Q: The target is a DUF5678 domain-containing protein from Planctomycetia.

Target sequence: MSEYELNQQAAEQIRRDFKLGDQRFQNGQCVALLDGKVIAVKENMAEALKALRTVDSTPDRGMLVTVTAPAVDVIR

Starting antibody Fv, numbered sequentially along each chain: VH: QVQLQQSGAELMKPGASVKISCKATGYTFTDYNMEWVKQRPGHGLEWIGEIIIIKGVTHYNEKFKGKATFTADKSSNTAYMQLSSLTSEDSAVYYCARVDSKLDLAIGYWGQGTSVTVSS VL: DIKMTQSPSSMYASLGERVTITCKASQDVDKYVNWFQQKPGKSPKTLIYRASKLMDGVPSRFSGSGSGQDYSLTISSLEYEDMGIYYCLQGLYSPVTFGSGTKLEIK

Computed backbone of the complex, before any changes:
Amino acid sequence: MSEYELNQQAAEQIRRDFKLGDQRFQNGQCVALLDGKVIAVKENMAEALKALRTVDSTPDRGMLVTVTAPAVDVIR
Amino acid sequence: QVQLQQSGAELMKPGASVKISCKATGYTFTDYNMEWVKQRPGHGLEWIGEIIIIKGVTHYNEKFKGKATFTADKSSNTAYMQLSSLTSEDSAVYYCARVDSKLDLAIGYWGQGTSVTVSS
Amino acid sequence: DIKMTQSPSSMYASLGERVTITCKASQDVDKYVNWFQQKPGKSPKTLIYRASKLMDGVPSRFSGSGSGQDYSLTISSLEYEDMGIYYCLQGLYSPVTFGSGTKLEIK
């Protein structure tokens, strides 16, 4: 399974359930994913992106997810 | 100011069901999950589970699956918990609660509690 | 389930004393720890959220600290109104779990 597919599955589960595995989420949180795993949870997308790039600066790696209504974010 | 107003105390017979209400005021009801907590003397506090009101999704502590059922009415800003097949072990004070901020997942605001007493 | 080991289970302290209560999580909970106070017959009142942030209206003599698995609540100068039972909880992982409580009594 590709990294993109792992991130997409995690993102869909977070949006559907506000939960990934045992980890809980709250409406309005912004989540950074890398290799299908949560690496940061922030108040806004700018901070989530910053956290993602601090862990891995590669511009097209990772995924950002808003825990709320269906806004699809492909921004890195 | 956030307020969670719960329904009044209940005296119940074994085998019955009870439904506890929790009316929310002072915030946008759908923006936060609603949590439910059981408190018994000698057994401490136990998280029963939550309802994610905007999604209508529920998560239960495995210990309470089949015992508790969560619902919510968005038009009245009221969350509900039903306890089924009551036994003396269900005698407790039950709280509804909400997380305290956008970046926090722990319980911040508590209802006043609803005492449920199941006669033996 | 994440075990929250709270200590001490009870303590006796004088007015004006500095009081510290600790909680240890069985795994890293990333500061998703709250502290709340409960007085007899009353509902809980949250004091500290996110390990170290004060809830609105809570006196500044209360403070929280910690990271990873180790957390503490401090009352810098104990007042009579601070009597009650103090609990920690973690909210990062399902199920949400609680410490067993610390009963604080004042001479």

A: All structures and effects here are predicted, and none rests on a binding measurement.

Q: Would VL Leu92Phe, in CDR-L3, help or hurt the interaction with the target?

A: Hurt, the predictions say. Both side chains lie against target Gln23, and both keep a backbone hydrogen bond to target Arg24, so the contacts don't explain the decline. Leucine stays.

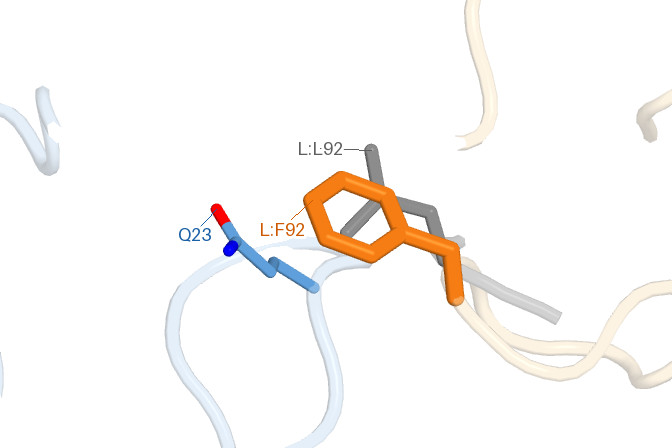
VL Leu92Phe beside target Gln23, with the old side chain gray, the new one orange and the target blue. These views use one predicted model apiece and draw its polar contacts as dashes; the text goes by what most predictions agree on, which may be fewer bonds.

Q: Is binding lost with VH Ser101Gly, in CDR-H3?

A: No, it's predicted to be preserved. Serine only grazes target Gln26, as does glycine, so the hydroxyl seems to contribute little. The starting design stands.

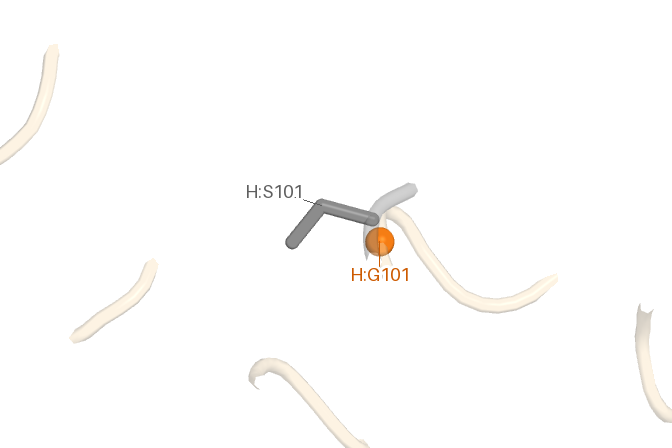
VH Ser101Gly, with no target residue near enough to be drawn.

Q: What does VL Ser94Asp, in CDR-L3, do to binding?

A: It strengthens predicted binding. Serine rests against target Arg24 and makes a backbone hydrogen bond with target Asp22. Aspartate keeps both and adds a salt bridge to target Lys19, the likely source of the gain. This mutant becomes the best design so far.

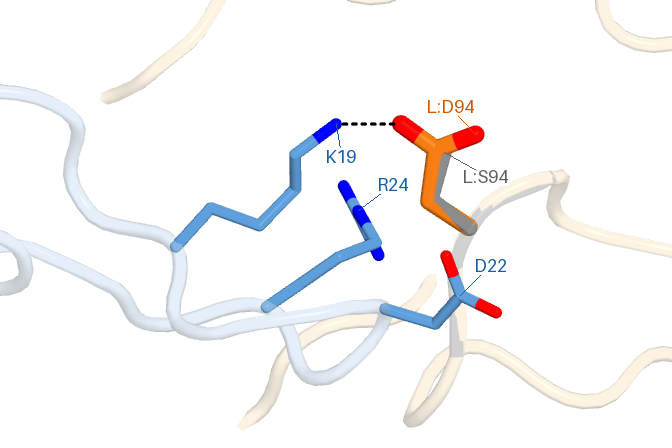
VL Ser94Asp with target Lys19, Asp22 and Arg24.

Q: Would VH Tyr32Lys, VH Lys55Tyr and VL Tyr93Asn together help or hurt?

A: Hurt badly, by prediction. In CDR-H2, VH Lys55 hydrogen-bonds to the backbone of target Arg15 and lies along Arg16, Phe18 and Ala69. Tyrosine gives up Arg15 and Arg16 while reaching Pro70. VL Asn93 keeps target Asp22 but loses Gln23, and VH Ile54 leaves target Phe18. VH position 32, in CDR-H1, only brushes target Gln26 either way. No single mutation can be blamed, and none is kept.

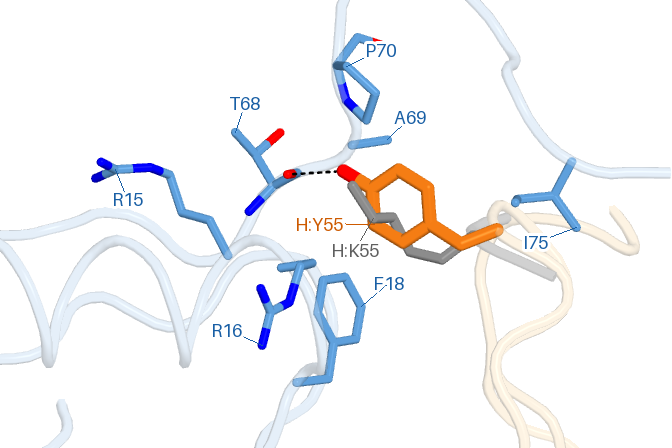
VH Lys55Tyr amid target residues including Arg15, Arg16, Phe18, Ala69 and Pro70.

Q: Is binding lost with VH Val57Ile, VH Leu105Phe and VL Asp94Gly?

A: Yes, predicted binding falls steeply. VL Gly94 forfeits the salt bridge to target Lys19 and the contact with Arg24. In CDR-H3, VH Phe105 covers target Arg24, Phe25 and Gln26 as leucine does and adds Gln29, but loses the backbone hydrogen bond to Arg24. VH Asp104 also ends up near target Glu43, a like charge. These changes probably outweigh the closer fit of VH Ile57, in CDR-H2, against target Asp17. The set is dropped.

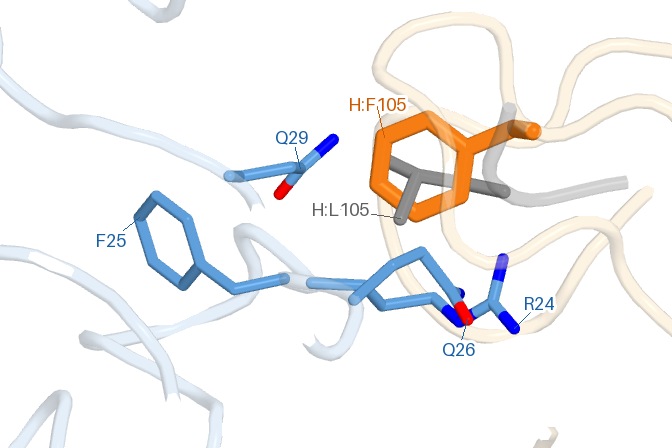
VH Leu105Phe with target Arg24, Phe25, Gln26 and Gln29.

Q: What do VH Val57Ile, VH Ser101Gly and VH Leu105Asn do to binding?

A: They strengthen it in the model. VH Asn105 gives up leucine's contact with target Phe25 but stays against Gln26 and hydrogen-bonds to Gln29 and the Arg24 backbone. An amide plausibly suits these polar partners. VH Gly101 now bonds to target Gln29 through its backbone, and VH Ile57 meets target Asp17. Elsewhere, the VH Asp31 backbone gains a bond to target Asn27, while VH Leu103 leaves target Glu43. The glycine was neutral alone, but the credit can't be divided further. All three join the best design so far.

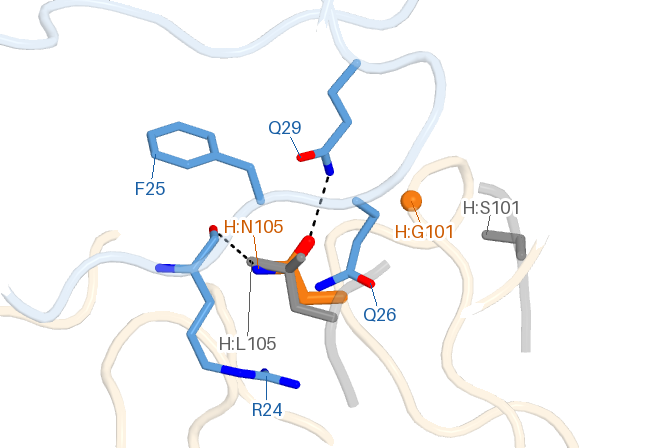
VH Leu105Asn and VH Ser101Gly with target Arg24, Phe25, Gln26 and Gln29.

Q: On this background, would VL Leu92Phe help or hurt?

A: Neither, really, according to the predictions. The contacts with target Gln23 and Arg24 persist, although neighbouring VL Tyr93 slips off Gln23. They don't reveal why the earlier penalty is absent. Leucine is retained.

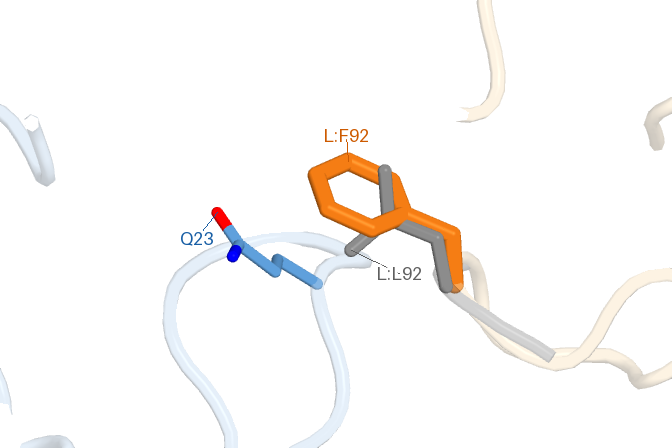
VL Leu92Phe next to target Gln23.

Q: Is binding lost with VL Leu92Ala?

A: Yes, it's expected to decline. The backbone bond to target Arg24 survives, but a methyl group no longer reaches target Gln23. The position seems to need enough side chain to cover that glutamine, so alanine is passed over.

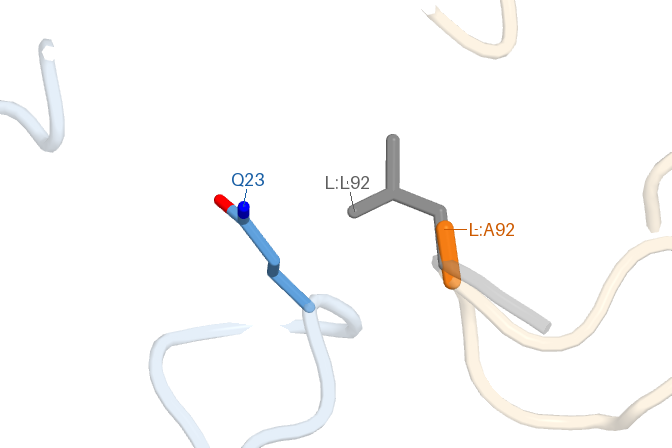
VL Leu92Ala next to target Gln23.

Q: What do VH Asp31Asn, VH Asp104Glu, VH Asn105Thr and VL Tyr93Met do to binding?

A: They weaken predicted binding sharply. VH Thr105 touches target Phe25 and has a backbone bond to Arg24, but lacks asparagine's links to Gln26 and Gln29. VH Gly101 also loses its bond to target Gln29, and position 31, in CDR-H1, loses its bond to target Asn27. VH Glu104 remains peripheral, and VL Met93 keeps tyrosine's partners. VH Leu103 picks up target Gln29 and Glu43, apparently too little to offset the thinner hydrogen-bond network. None carries forward.

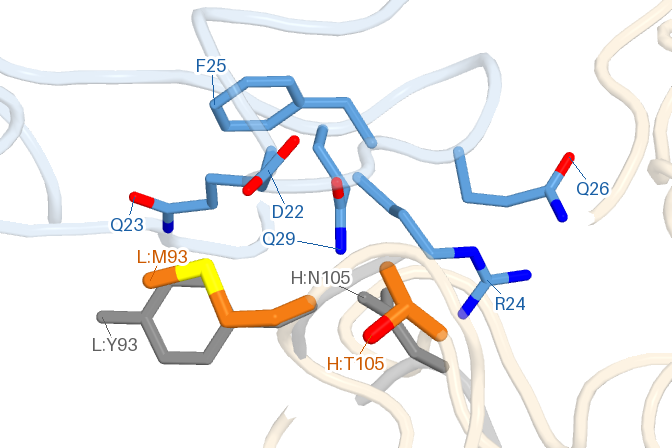
VH Asn105Thr and VL Tyr93Met with target Asp22, Gln23, Arg24, Phe25, Gln26 and Gln29.

Q: Would VH Asp31Leu, VH Glu35Ala and VL Leu92Gly help or hurt?

A: Hurt, as modelled. Each removes something: VH Leu31 loses the backbone bond to target Asn27, VH Ala35 in CDR-H1 loses a salt bridge to target Arg24, and VL Gly92 no longer covers target Gln23. VH Trp47 now touches that arginine but cannot balance its charge. Any of these losses could matter, and the mutant is set aside.

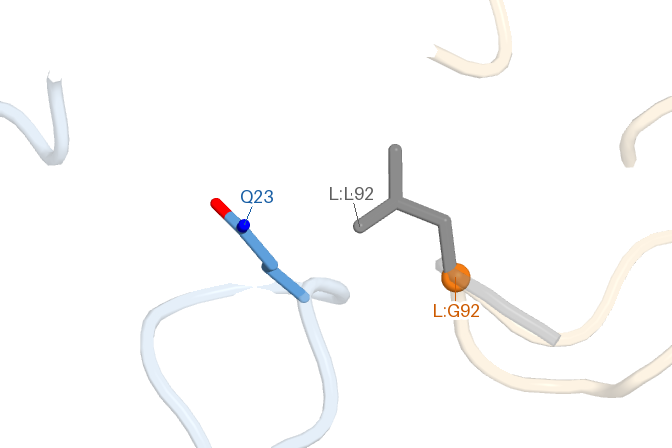
VL Leu92Gly beside target Gln23.

Q: Is binding lost with VH Lys55Met?

A: No, the prediction is that it's preserved. Methionine gives up lysine's hydrogen bond to target Arg15 and contact with Arg16, and settles against Phe18, Ala69 and Pro70. A flexible, nonpolar chain on this nonpolar patch looks like an even trade. Lysine stays.

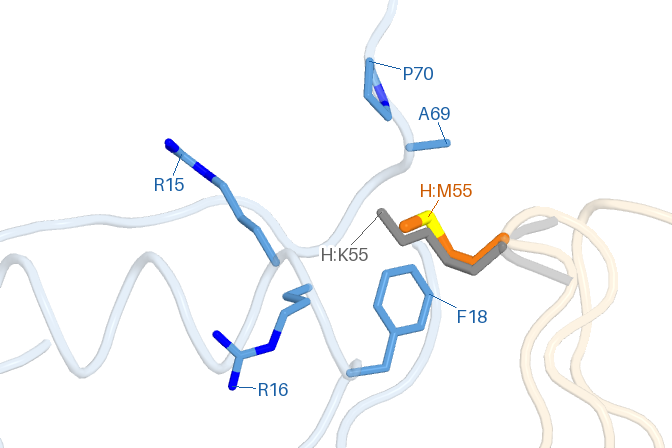
VH Lys55Met with target Arg15, Arg16, Phe18, Ala69 and Pro70.

Q: What does VH Asn33His, in CDR-H1, do to binding?

A: Nothing notable; predicted binding holds steady. Histidine keeps asparagine's hydrogen bond to target Gln26, adds one to the Asn27 backbone, and rests against Phe18 and Gln26. The extra contacts bring no clear gain, and the mutation isn't adopted.

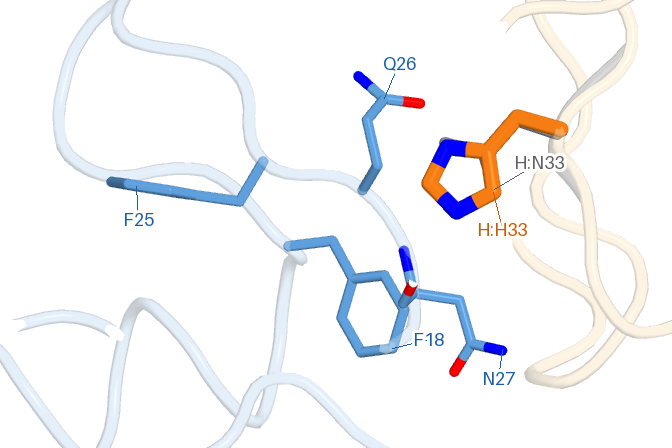
VH Asn33His with target Phe18, Phe25, Gln26 and Asn27.

Q: Would VH Glu50Tyr, in CDR-H2, help or hurt?

A: It's predicted to hurt. Glutamate forms a salt bridge with target Arg24, whereas tyrosine merely leans on it. VL Asp94 takes up a salt bridge to that arginine, but VL Gly91 loses its backbone bond to it. This suggests that the placement of the negative charge matters, and glutamate is kept.

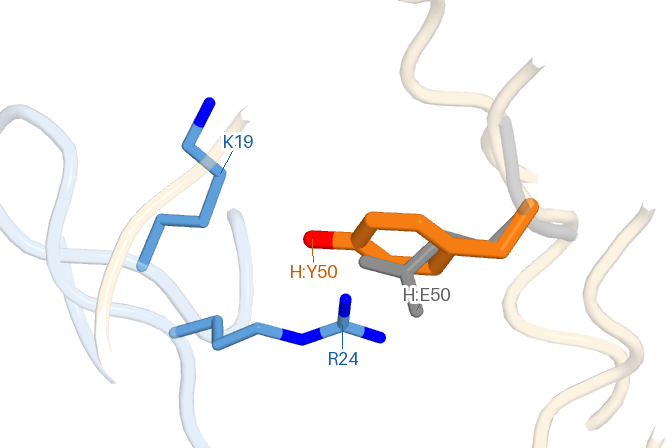
VH Glu50Tyr with target Lys19 and Arg24.

Q: Is binding lost with VH Asp31Tyr, VH Glu35Arg, VH Glu50Trp and VL Tyr93Arg?

A: Yes, predicted binding drops drastically, and the mutant can't be placed reliably on the target, so its contacts are unknown. Both VH glutamates that paired with target Arg24 are gone, one replaced by a positive charge, which is a plausible cause. The other mutations alter residues that met target Asn27, Asp22 and Gln23, and may contribute. All are discarded.

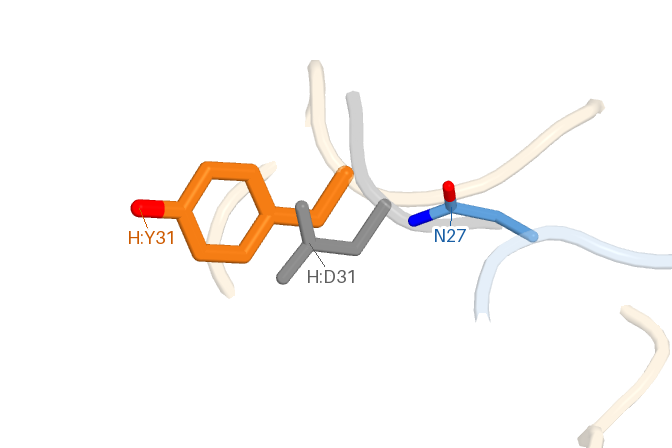
VH Asp31Tyr near target Asn27, with the mutant laid onto the earlier design's pose.

Q: What do VH Asn33Gly, VH Lys55Met, VL Arg50Lys and VL Leu92Phe do to binding?

A: They strengthen computed binding. VH Gly33 gives up the hydrogen bond to target Gln26, and VH Glu50 gains one, perhaps using the freed space. VH Met55 again lies on target Phe18, Ala69 and Pro70, while VH Ile57 replaces VH Ile54 against Phe18. VL Phe92 keeps leucine's contacts as VL Tyr93 leaves target Gln23. VL position 50, in CDR-L2, has no lasting contact either way. The methionine and phenylalanine were each neutral on this background, so the gain may come from the other two mutations or from the combination. This is now the best design so far.

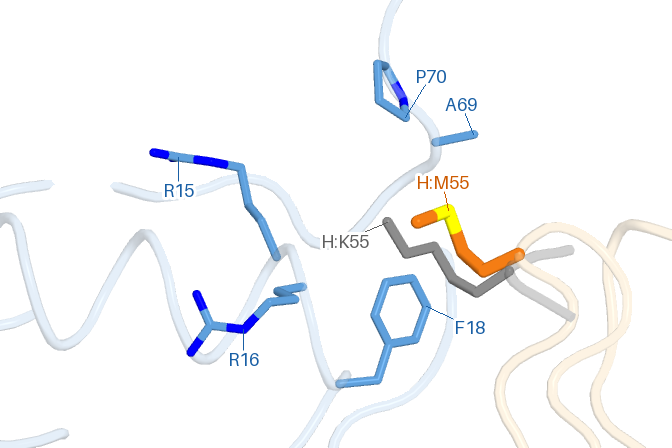
VH Lys55Met with target Arg15, Arg16, Phe18, Ala69 and Pro70.

Q: Would VL Phe92Leu, VL Tyr93Arg and VL Val96Phe, all in CDR-L3, help or hurt?

A: Hurt, the model indicates. Their side chains still meet target Gln23, Asp22 and Arg24 respectively, but VL Arg93 forms no salt bridge, and VL positions 91 and 92 lose their backbone bonds to Arg24. VH Trp47, Glu50 and His59 now press on that arginine, so the bulkier VL Phe96 may be crowding it. VH Asp31 also loses target Asn27, and VH Asn105 loses target Gln26. The mutations aren't kept.

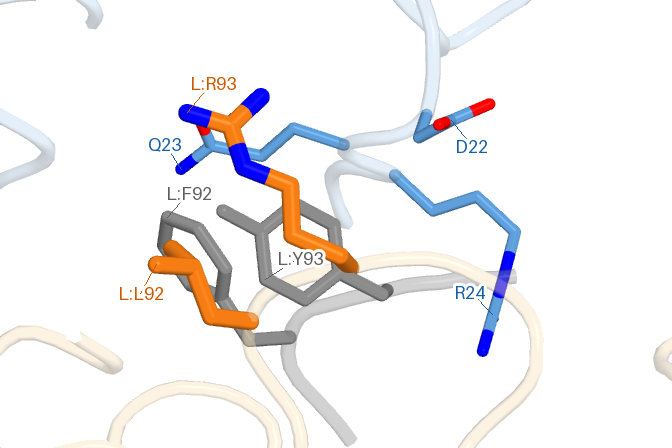
VL Phe92Leu and VL Tyr93Arg with target Asp22, Gln23 and Arg24.

Q: Which design is best overall?

A: The one carrying VH Asn33Gly, Lys55Met, Val57Ile, Ser101Gly and Leu105Asn with VL Arg50Lys, Leu92Phe and Ser94Asp. It's predicted to bind far better than the starting design, with a confidently modelled interface.

Final sequences: VH: QVQLQQSGAELMKPGASVKISCKATGYTFTDYGMEWVKQRPGHGLEWIGEIIIIMGITHYNEKFKGKATFTADKSSNTAYMQLSSLTSEDSAVYYCARVDGKLDNAIGYWGQGTSVTVSS VL: DIKMTQSPSSMYASLGERVTITCKASQDVDKYVNWFQQKPGKSPKTLIYKASKLMDGVPSRFSGSGSGQDYSLTISSLEYEDMGIYYCLQGFYDPVTFGSGTKLEIK

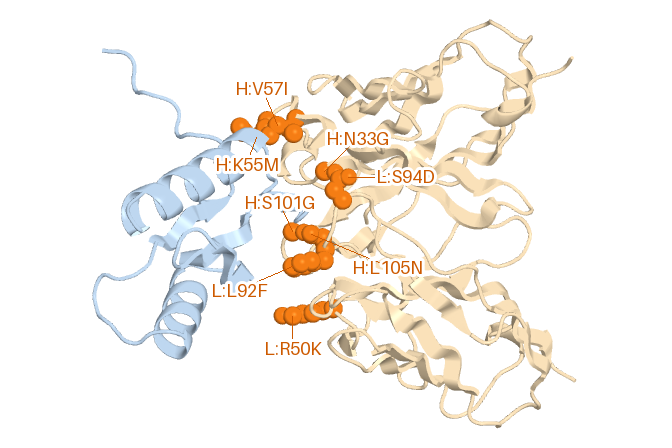
The whole final complex, with the target pale blue, the binder pale orange and side chains that differ from the start as orange spheres.

Q: What does this target want from a binder?

A: The predictions favor a site built around target Arg24, with acidic side chains at VH 35 and 50, backbone hydrogen bonds from VL 91 and 92, and a compact valine at VL 96. Aspartate at VL 94 pairs with target Lys19, and leucine or phenylalanine at VL 92 covers target Gln23.

Target Gln26, Asn27 and Gln29 suit hydrogen-bonding partners, supplied by VH Glu50, VH Asn105 and the backbones of VH Asp31 and Gly101. The patch of target Phe18, Ala69 and Pro70 accommodates nonpolar CDR-H2 side chains, VH Ile52, Ile54, Met55 and Ile57, although lysine does about as well at 55.

The predictions disfavor removing the acids that face target Arg24 and Lys19, or shrinking VL 92. Replacing VL Tyr93, or putting phenylalanine at VH 105 or VL 96, also goes with weaker predicted binding, though only in combined mutants. Extra contacts alone promise little, especially when they displace a salt bridge or backbone hydrogen bond.